Designing a nanobody against a bacterial methylated-DNA-[protein]-cysteine S-methyltransferase DNA binding domain-containing protein

Target sequence: MIKKLEKDFADMPAGAKMLIATPMIIDEYIRHIPKGKSGSLATMRRDLANEYGAEYTCPVTSGIFLRIVSEAAHEQIEKRVALNKVAPFWRVIDSQSKLIKKLSFGEAFVQQQRKKEGLDL

Starting nanobody, numbered sequentially: QLQLVESGGGLVQAGGSMRLSCAASGSIIDDYVGWHRQAPGKQRELVAAIYDIYTMYDDSVKGRFTISRDNTKNTVYLQMNSLKVEDTAVYYCARRSLEDLDKEYWGQGTQVTVSS

Co-folded model of the target and the binder:
Amino acid sequence: MIKKLEKDFADMPAGAKMLIATPMIIDEYIRHIPKGKSGSLATMRRDLANEYGAEYTCPVTSGIFLRIVSEAAHEQIEKRVALNKVAPFWRVIDSQSKLIKKLSFGEAFVQQQRKKEGLDL
Amino acid sequence: QLQLVESGGGLVQAGGSMRLSCAASGSIIDDYVGWHRQAPGKQRELVAAIYDIYTMYDDSVKGRFTISRDNTKNTVYLQMNSLKVEDTAVYYCARRSLEDLDKEYWGQGTQVTVSS
Repeated sequence: MIKKLEKDFADMPAGAKMLIATPMIIDEYIRHIPKGKSGSLATMRRDLANEYGAEYTCPVTSGIFLRIVSEAAHEQIEKRVALNKVAPFWRVIDSQSKLIKKLSFGEAFVQQQRKKEGLDL
Repeated sequence: QLQLVESGGGLVQAGGSMRLSCAASGSIIDDYVGWHRQAPGKQRELVAAIYDIYTMYDDSVKGRFTISRDNTKNTVYLQMNSLKVEDTAVYYCARRSLEDLDKEYWGQGTQVTVSS
């Protein structure tokens, strides 16, 4: 969903086009990040804005929905779904992210997967 | 003005079950809805949240609590099973609409007391 801002919102000026990235949009984005590549919340927001023809991606929903996608993917891993079949959320959540501390399953999983893939070298 | 009304709280023995309801005055189909709780002397914490088919839970309630919604009744539920004394808190429903992202709407809260 693309919304034209009627007033300033966060650091985005009134009149700007803002993408509201749903969990499905974020899940699909993450699944296209190959092993050994990484991004961040910021790069995801920029890439999605460009892909959908918006100037910005909403920072509030991006953070909330990235967490919800990550929690759902980790539940699949706990049910023994193969890692190559789940959204590889560890490729967009780094050690500098405030989000890593909010994950219900702890930050060690993310740190371990990133290390295995050489993402924090 | 959007209204949220929590109900279903009360007194329950440890090991028991309870279902909380959060009735909204309008459609919740495109809403992020969360249940939060605040125990005496503690900060308010997110317990569970739902958007569309996606749910998430605090680690302390995983496997015991289930969040769900009924879009025809504009209502979100929190099914709480295997209740513990430490689940004692005021439970709040909170809603953020994708159409009004700068506002989060809160209900009045409902008390849940779990006795040993």

All structures and outcomes here come from computational prediction, and none is measured.

1. Problem: The nanobody's Tyr32 rests on target Ile64, Tyr51 on Pro23 and Phe65, and Tyr54 on Pro23 and Ile68, while Glu99 has a backbone hydrogen bond with Lys3. What do Y32A, Y51Q, Y54L and E99S do together? Solution: Predicted binding is greatly reduced, and no reliable pose emerges. Removing these aromatic rings probably leaves the target's hydrophobic helix surfaces poorly covered.

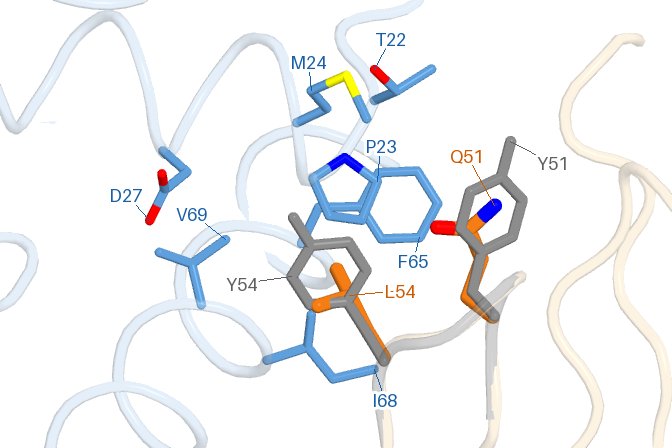
Y54L and Y51Q overlaid on the parent pose near target Pro23, Phe65 and Ile68, with old side chains gray, new ones orange and target residues blue. Here and below, any dashes link polar atoms that lie close in one sampled model; the description keeps to bonds found in a majority of the models.

2. Problem: Binder Tyr32 touches target Ile64, Arg96 touches Val60, and Leu98 meets Met1, Ile20 and Phe65. Asp102 lies against target Phe9 and forms a salt bridge with Lys7. How do Y32W, R96K, L98V and D102K fare? Solution: The variant is a far poorer predicted binder, with no dependable placement. Reversing a charge near target Lys7 and shortening the leucine may both contribute.

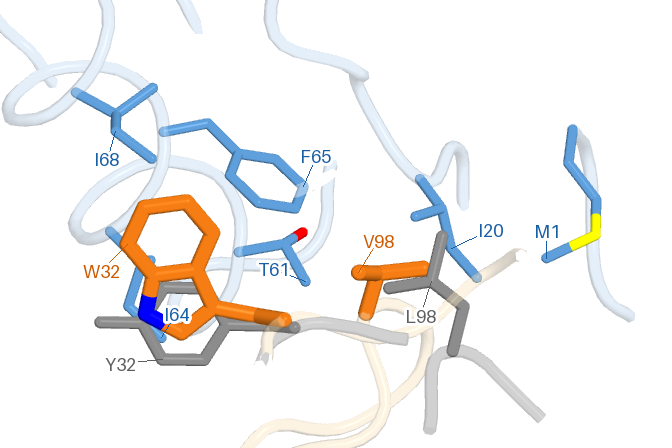
L98V and Y32W overlaid on the parent pose near target Ile20, Ile64 and Phe65.

3. Problem: Binder Tyr32 covers target Ile64, and Met56 lies along Arg67, Ile68 and Glu71. What follows from Y32I with M56D? Solution: By the model, this variant is less likely to bind, and its pose is uncertain. Aspartate may be repelled by target Glu71, though the lost ring could also matter.

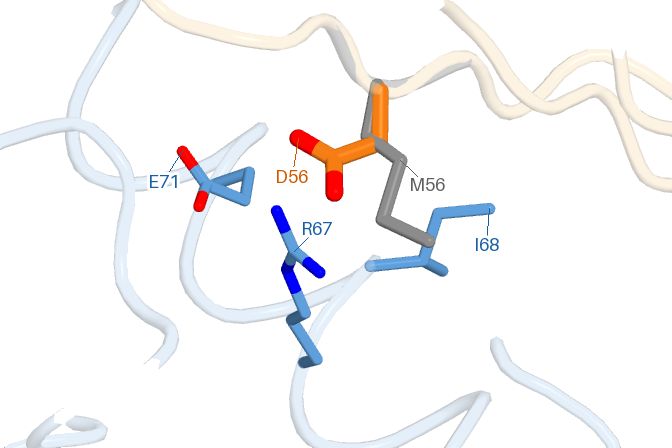
M56D overlaid on the parent pose beside target Arg67, Ile68 and Glu71.

4. Problem: Binder Tyr51 contacts target Pro23 and Phe65, while Asp102 contacts Lys7 and Phe9. What about Y51F with D102E? Solution: Predicted binding is essentially unchanged, so the parent sequence stays. Phe51 keeps the same partners, suggesting that the hydroxyl is dispensable. Glu102 retains target Phe9 but loses the salt bridge, and Tyr32 gains target Phe65.

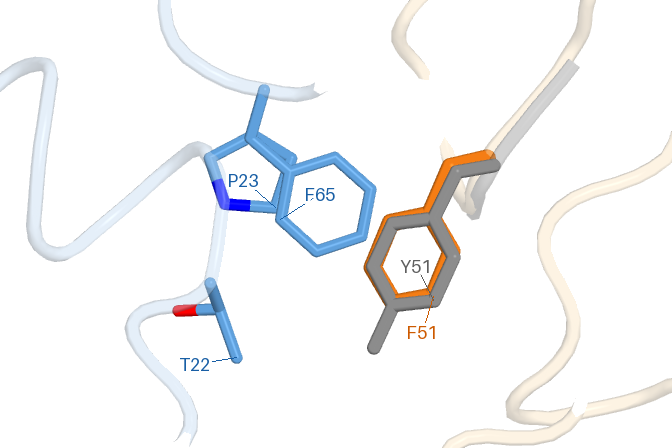
Y51F beside target Thr22, Pro23 and Phe65.

5. Problem: Binder Tyr32 meets target Ile64, Tyr54 meets Pro23 and Ile68, Glu99 bonds to Lys3, and Leu101 touches Phe9 and Ile20. What happens with Y32S, Y54F, E99R and L101T? Solution: The combination is predicted to be very damaging and gives no trustworthy pose. Small polar residues at 32 and 101 plausibly sacrifice hydrophobic packing.

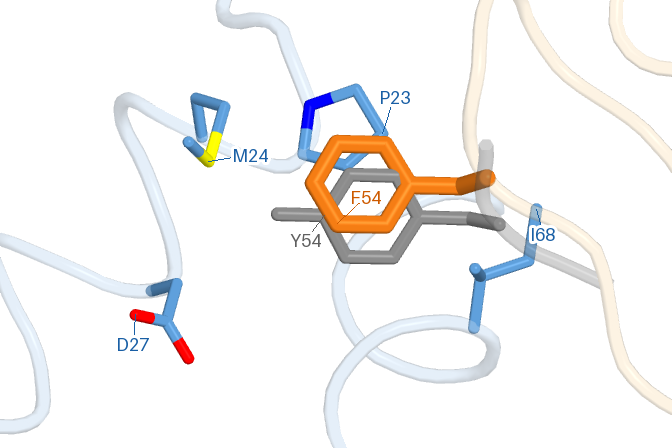
Y54F beside target Pro23, Asp27 and Ile68.

6. Problem: Binder Glu99 has its backbone bond with target Lys3, and Asp102 pairs with Lys7 while touching Phe9. What do E99Q and D102L bring? Solution: Predicted binding is improved, and this becomes the parent sequence. Gln99 only grazes target Lys3, while Leu102 lies against Phe9, whose ring may prefer a nonpolar neighbor. Binder Tyr32 gains target Phe65, and Tyr54 gains Val69 and a hydrogen bond to Asp27, although Arg96 leaves Val60 and Leu101 leaves Phe9. Neither change can be credited alone.

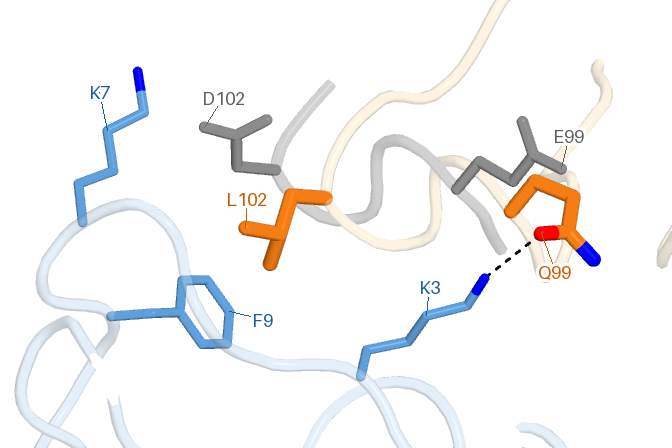
D102L and E99Q near target Lys3, Lys7 and Phe9.

7. Problem: Arg96, in the binder's CDR3 loop, now leans on target Ile64. What does R96L do? Solution: The variant is a much better predicted binder and is carried forward. Leu96 merely brushes target Thr61 and Ile64. Elsewhere, binder Tyr51 trades target Phe65 for Thr22, Tyr54 settles against Asp27, and Leu101 reaches Leu5. The benefit probably comes from removing a bulky, charged group from a hydrophobic surface, which lets neighboring residues settle.

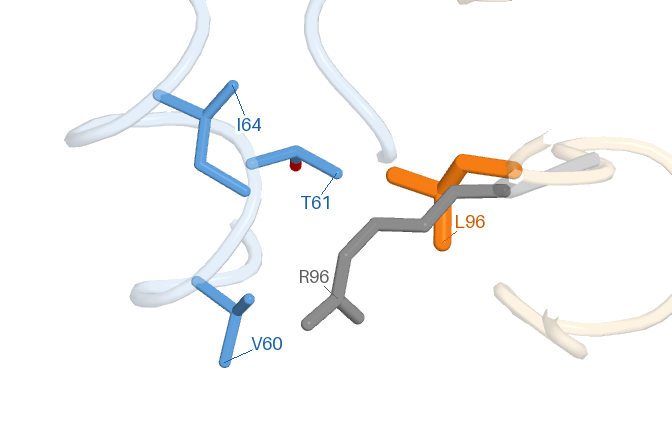
R96L near target Val60, Thr61 and Ile64.

8. Problem: Binder Tyr51 touches target Thr22 and Pro23, and Tyr54 sits among Pro23, Met24, Asp27, Ile68 and Val69. Met56 meets target Arg67, Ile68 and Glu71, and Leu98 meets Met1, Ile20 and Phe65. How do Y51I, Y54W, M56L and L98E fare? Solution: Predicted binding is sharply reduced, leaving no reliable pose. Glutamate on a hydrophobic patch and crowding by tryptophan are both possible causes.

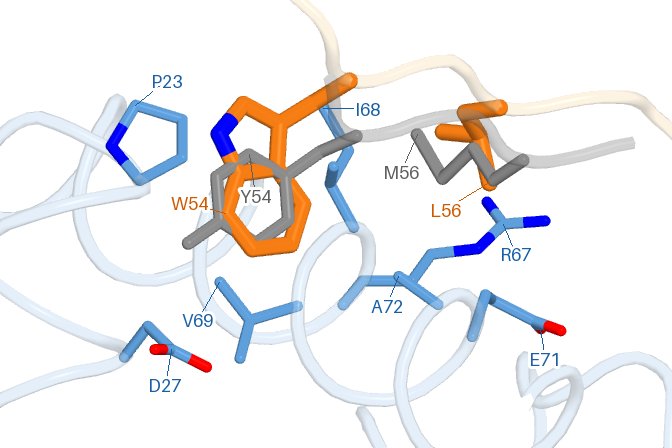
Y54W and M56L near target Pro23, Asp27, Ile68 and Glu71.

9. Problem: Binder Tyr54 hydrogen-bonds to target Asp27, while Gln99 now touches Met1 and has a backbone bond with Lys3. What results from Y54K and Q99I? Solution: The model finds binding much less likely and cannot place the variant confidently. Lysine could pair with target Asp27, but probably cannot replace the ring's packing.

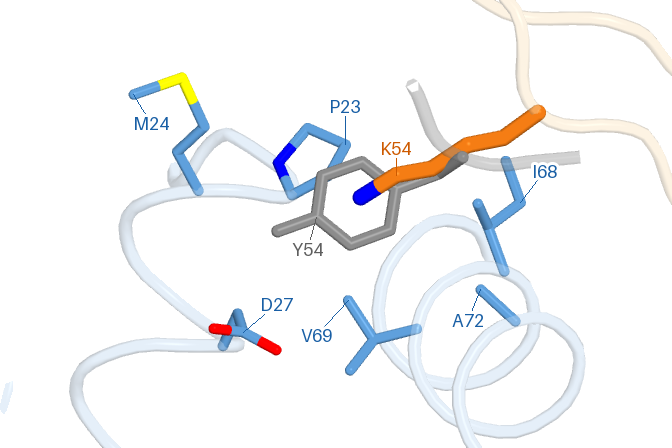
Y54K among target Pro23, Asp27, Ile68 and Val69.

10. Problem: Binder Tyr51 rests on target Thr22 and Pro23, and Leu102 on Phe9, Ile20 and Thr61. What about Y51D with L102V? Solution: This pair is predicted to be highly damaging, with the pose unresolved. Both side chains shrink and one gains a charge, which likely weakens nonpolar contact.

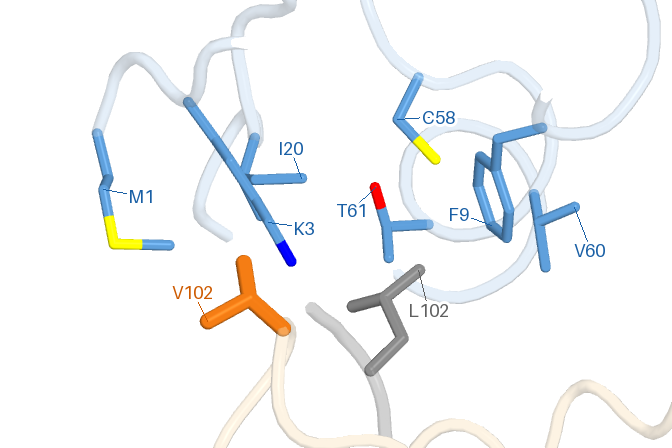
L102V near target Phe9, Ile20 and Thr61.

11. Problem: Binder Tyr32 covers target Ile64 and Phe65, Met56 spans Arg67, Ile68 and Glu71, and Gln99 meets Met1 and Lys3. Binder Asp100 has no steady partner. What do Y32F, M56L, Q99R and D100E do? Solution: They give a far poorer predicted binder. Phe32 keeps its contacts, Arg99 keeps only the backbone bond, and Glu100 stays free. Leu56 loses target Glu71, and packing also lapses between binder Tyr54 and target Asp27, Leu98 and Met1, and Leu102 and Ile20. Branching at 56 or positive charge near target Lys3 may be responsible.

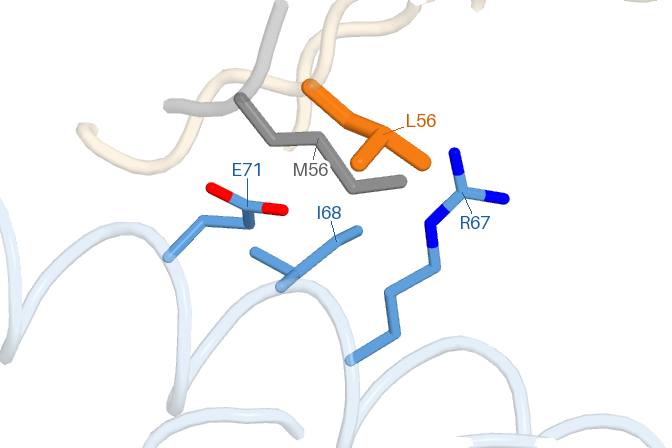
M56L beside target Arg67, Ile68 and Glu71.

12. Problem: Binder Ile29 and Asp100 lack steady contacts, Tyr57 grazes target Arg67 and Ser104, and Gln99 meets Met1 and Lys3. What follows from I29T, Y57A, Q99D and D100E? Solution: The set is predicted to be advantageous and becomes the parent sequence. Thr29 and Glu100 make no lasting contact, Ala57 skims target Ser104, Asp99 keeps the Lys3 backbone bond but loses Met1, and Leu102 loses target Ile20. These contacts do not explain the gain.

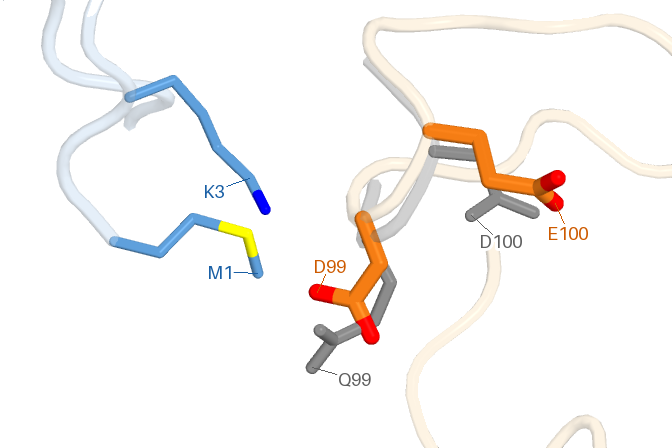
Q99D and D100E near target Met1 and Lys3.

13. Problem: Binder Tyr32 covers target Ile64 and Phe65, Tyr54 bonds to Asp27, and Leu96 brushes Thr61 and Ile64. Binder Asp52 has no steady contact. How do Y32L, D52T, Y54F and L96H fare? Solution: Predicted binding is greatly reduced, without a dependable pose. Phenylalanine lacks the hydroxyl to bond with target Asp27, one possible cause among several.

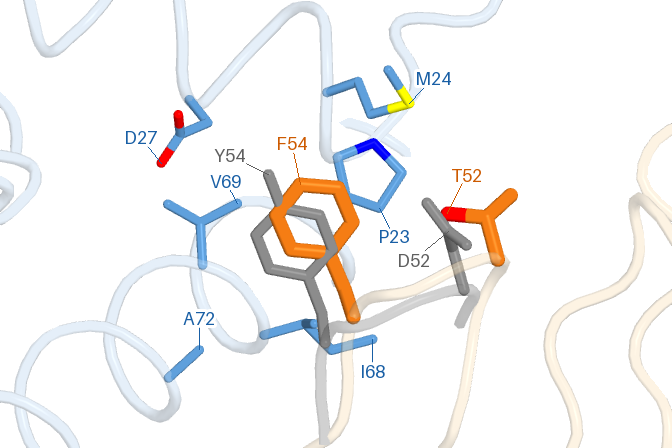
Y54F and D52T near target Pro23, Asp27 and Ile68.

14. Problem: Binder Tyr54 and Met56 both contact target Ile68, Leu98 touches Ile20 and Phe65, and Asp99 bonds to Lys3. What happens with Y54V, M56Y, L98V and D99W? Solution: By the model, binding is far less likely and the placement uncertain. The valines may leave gaps while the new rings crowd their neighbors.

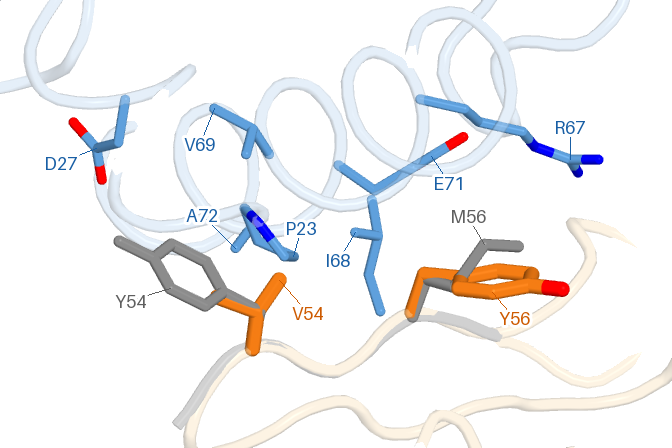
Y54V and M56Y overlaid on the parent pose near target Asp27, Arg67 and Ile68.

15. Problem: Binder Tyr32 and Leu98 share target Phe65, Tyr54 bonds to Asp27, and Asp99 to Lys3. What do Y32L, Y54G, L98F and D99P do? Solution: The changes are predicted to be severely damaging, and no clear pose forms. Glycine removes a well-packed side chain, and proline may distort the backbone facing target Lys3.

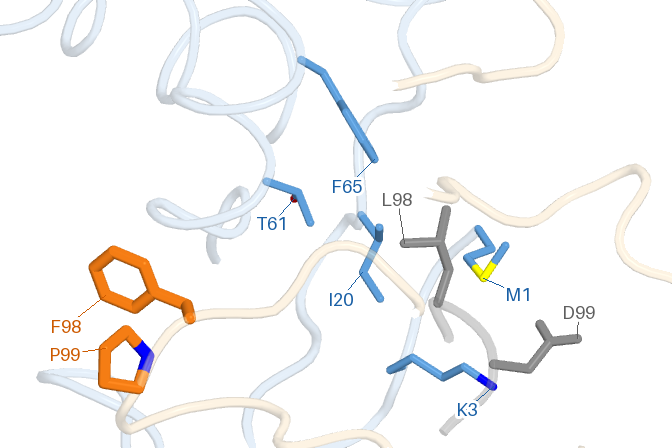
L98F and D99P overlaid on the parent pose near target Lys3, Ile20 and Phe65.

16. Problem: Binder Tyr32 covers target Ile64 and Phe65, and Tyr54 nestles among Pro23, Met24, Asp27, Ile68 and Val69. What about Y32V with Y54V? Solution: This is a much poorer predicted binder, with no reliable placement. Valine is hydrophobic but short, suggesting that at least one of these sites needs more reach.

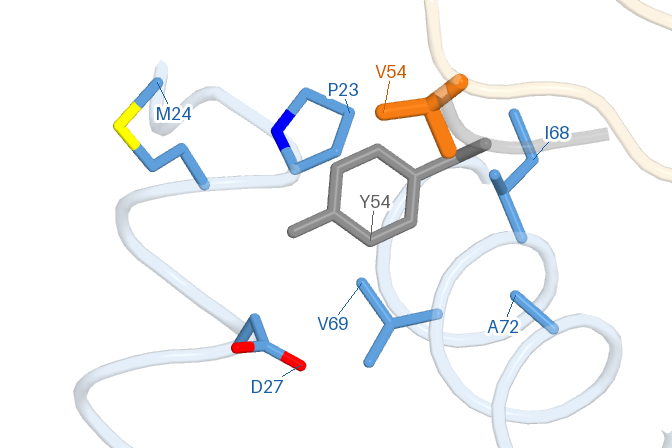
Y54V among target Pro23, Met24, Asp27 and Ile68.

17. Problem: Binder Tyr32 contacts target Ile64 and Phe65, Tyr51 and Tyr54 share Pro23, and Leu102 touches Phe9, Val60 and Thr61. What results from Y32W, Y51D, Y54N and L102R? Solution: Predicted binding is steeply reduced, and the pose is unresolved. Polar and charged side chains probably suit these largely nonpolar sites poorly.

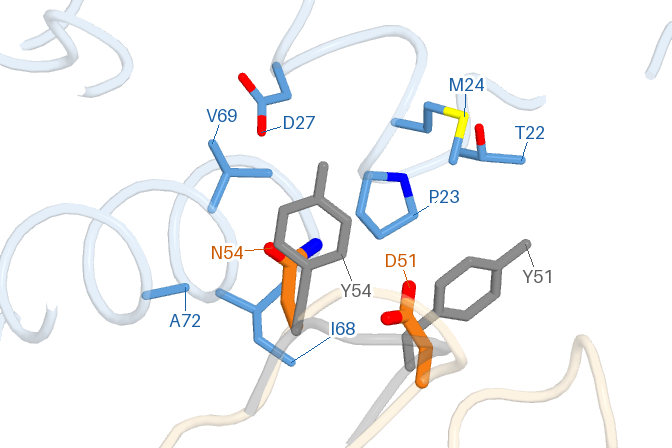
Y54N and Y51D overlaid on the parent pose near target Thr22, Pro23 and Asp27.

18. Problem: Binder Met56 lies along target Arg67, Ile68 and Glu71. What does M56Y do alone? Solution: It is predicted to be very damaging. Tyr56 keeps those partners and adds a hydrogen bond to target Arg67, but binder Lys62 loses its salt bridge with target Glu78. The rigid ring may shift the nanobody where flexible methionine fits easily.

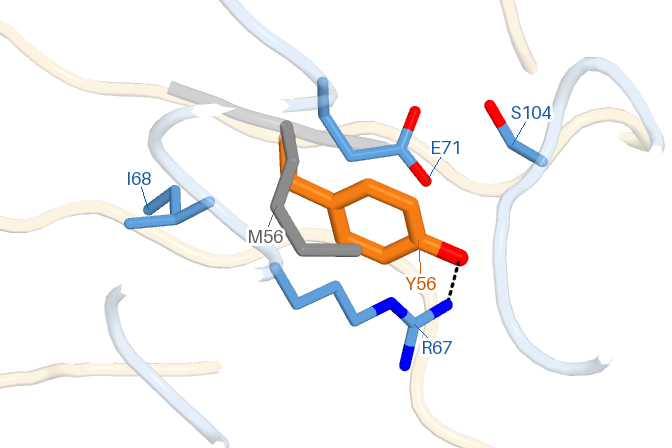
M56Y beside target Arg67, Ile68, Glu71 and Ser104.

The best design is variant 12, a far better predicted binder than the start, carrying I29T, Y57A, R96L, E99D, D100E and D102L.

Final sequence: QLQLVESGGGLVQAGGSMRLSCAASGSITDDYVGWHRQAPGKQRELVAAIYDIYTMADDSVKGRFTISRDNTKNTVYLQMNSLKVEDTAVYYCARLSLDELLKEYWGQGTQVTVSS

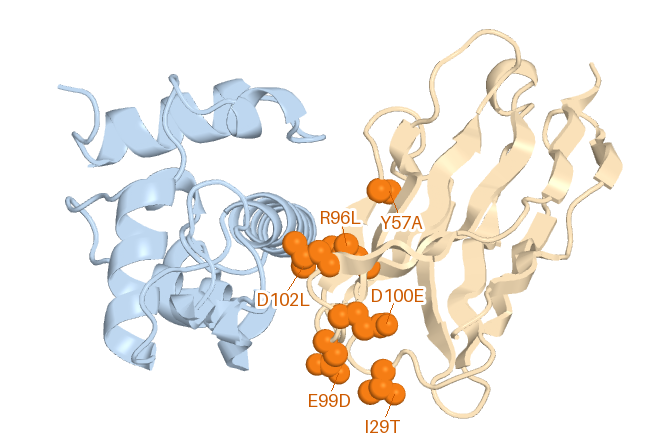
The final complex, with the target pale blue, the binder pale orange and side chains that differ from the start as orange spheres.

The predictions favor aromatic binder residues over the target's helices: Tyr32 on Ile64 and Phe65, tyrosine or phenylalanine at 51 on Pro23, and Tyr54 between Pro23 and Ile68, hydrogen-bonded to Asp27. This evidence comes from combined changes, so each ring's share is uncertain. In CDR3, they favor leucines at 98, 101 and 102 against the hydrophobic surface around target Leu5, Phe9, Ile20 and Phe65. Binder position 99 keeps its backbone bond with target Lys3 across several side chains. Framework Asp59 and Lys62, never varied, contact target Ser104, and Lys62 also pairs with target Glu78.

Single changes give the clearest guidance, with the model preferring leucine to arginine at 96 and methionine to tyrosine at 56. The predictions argue against shrinking the interface rings, placing charges on hydrophobic patches, or assuming that an extra hydrogen bond means a better fit.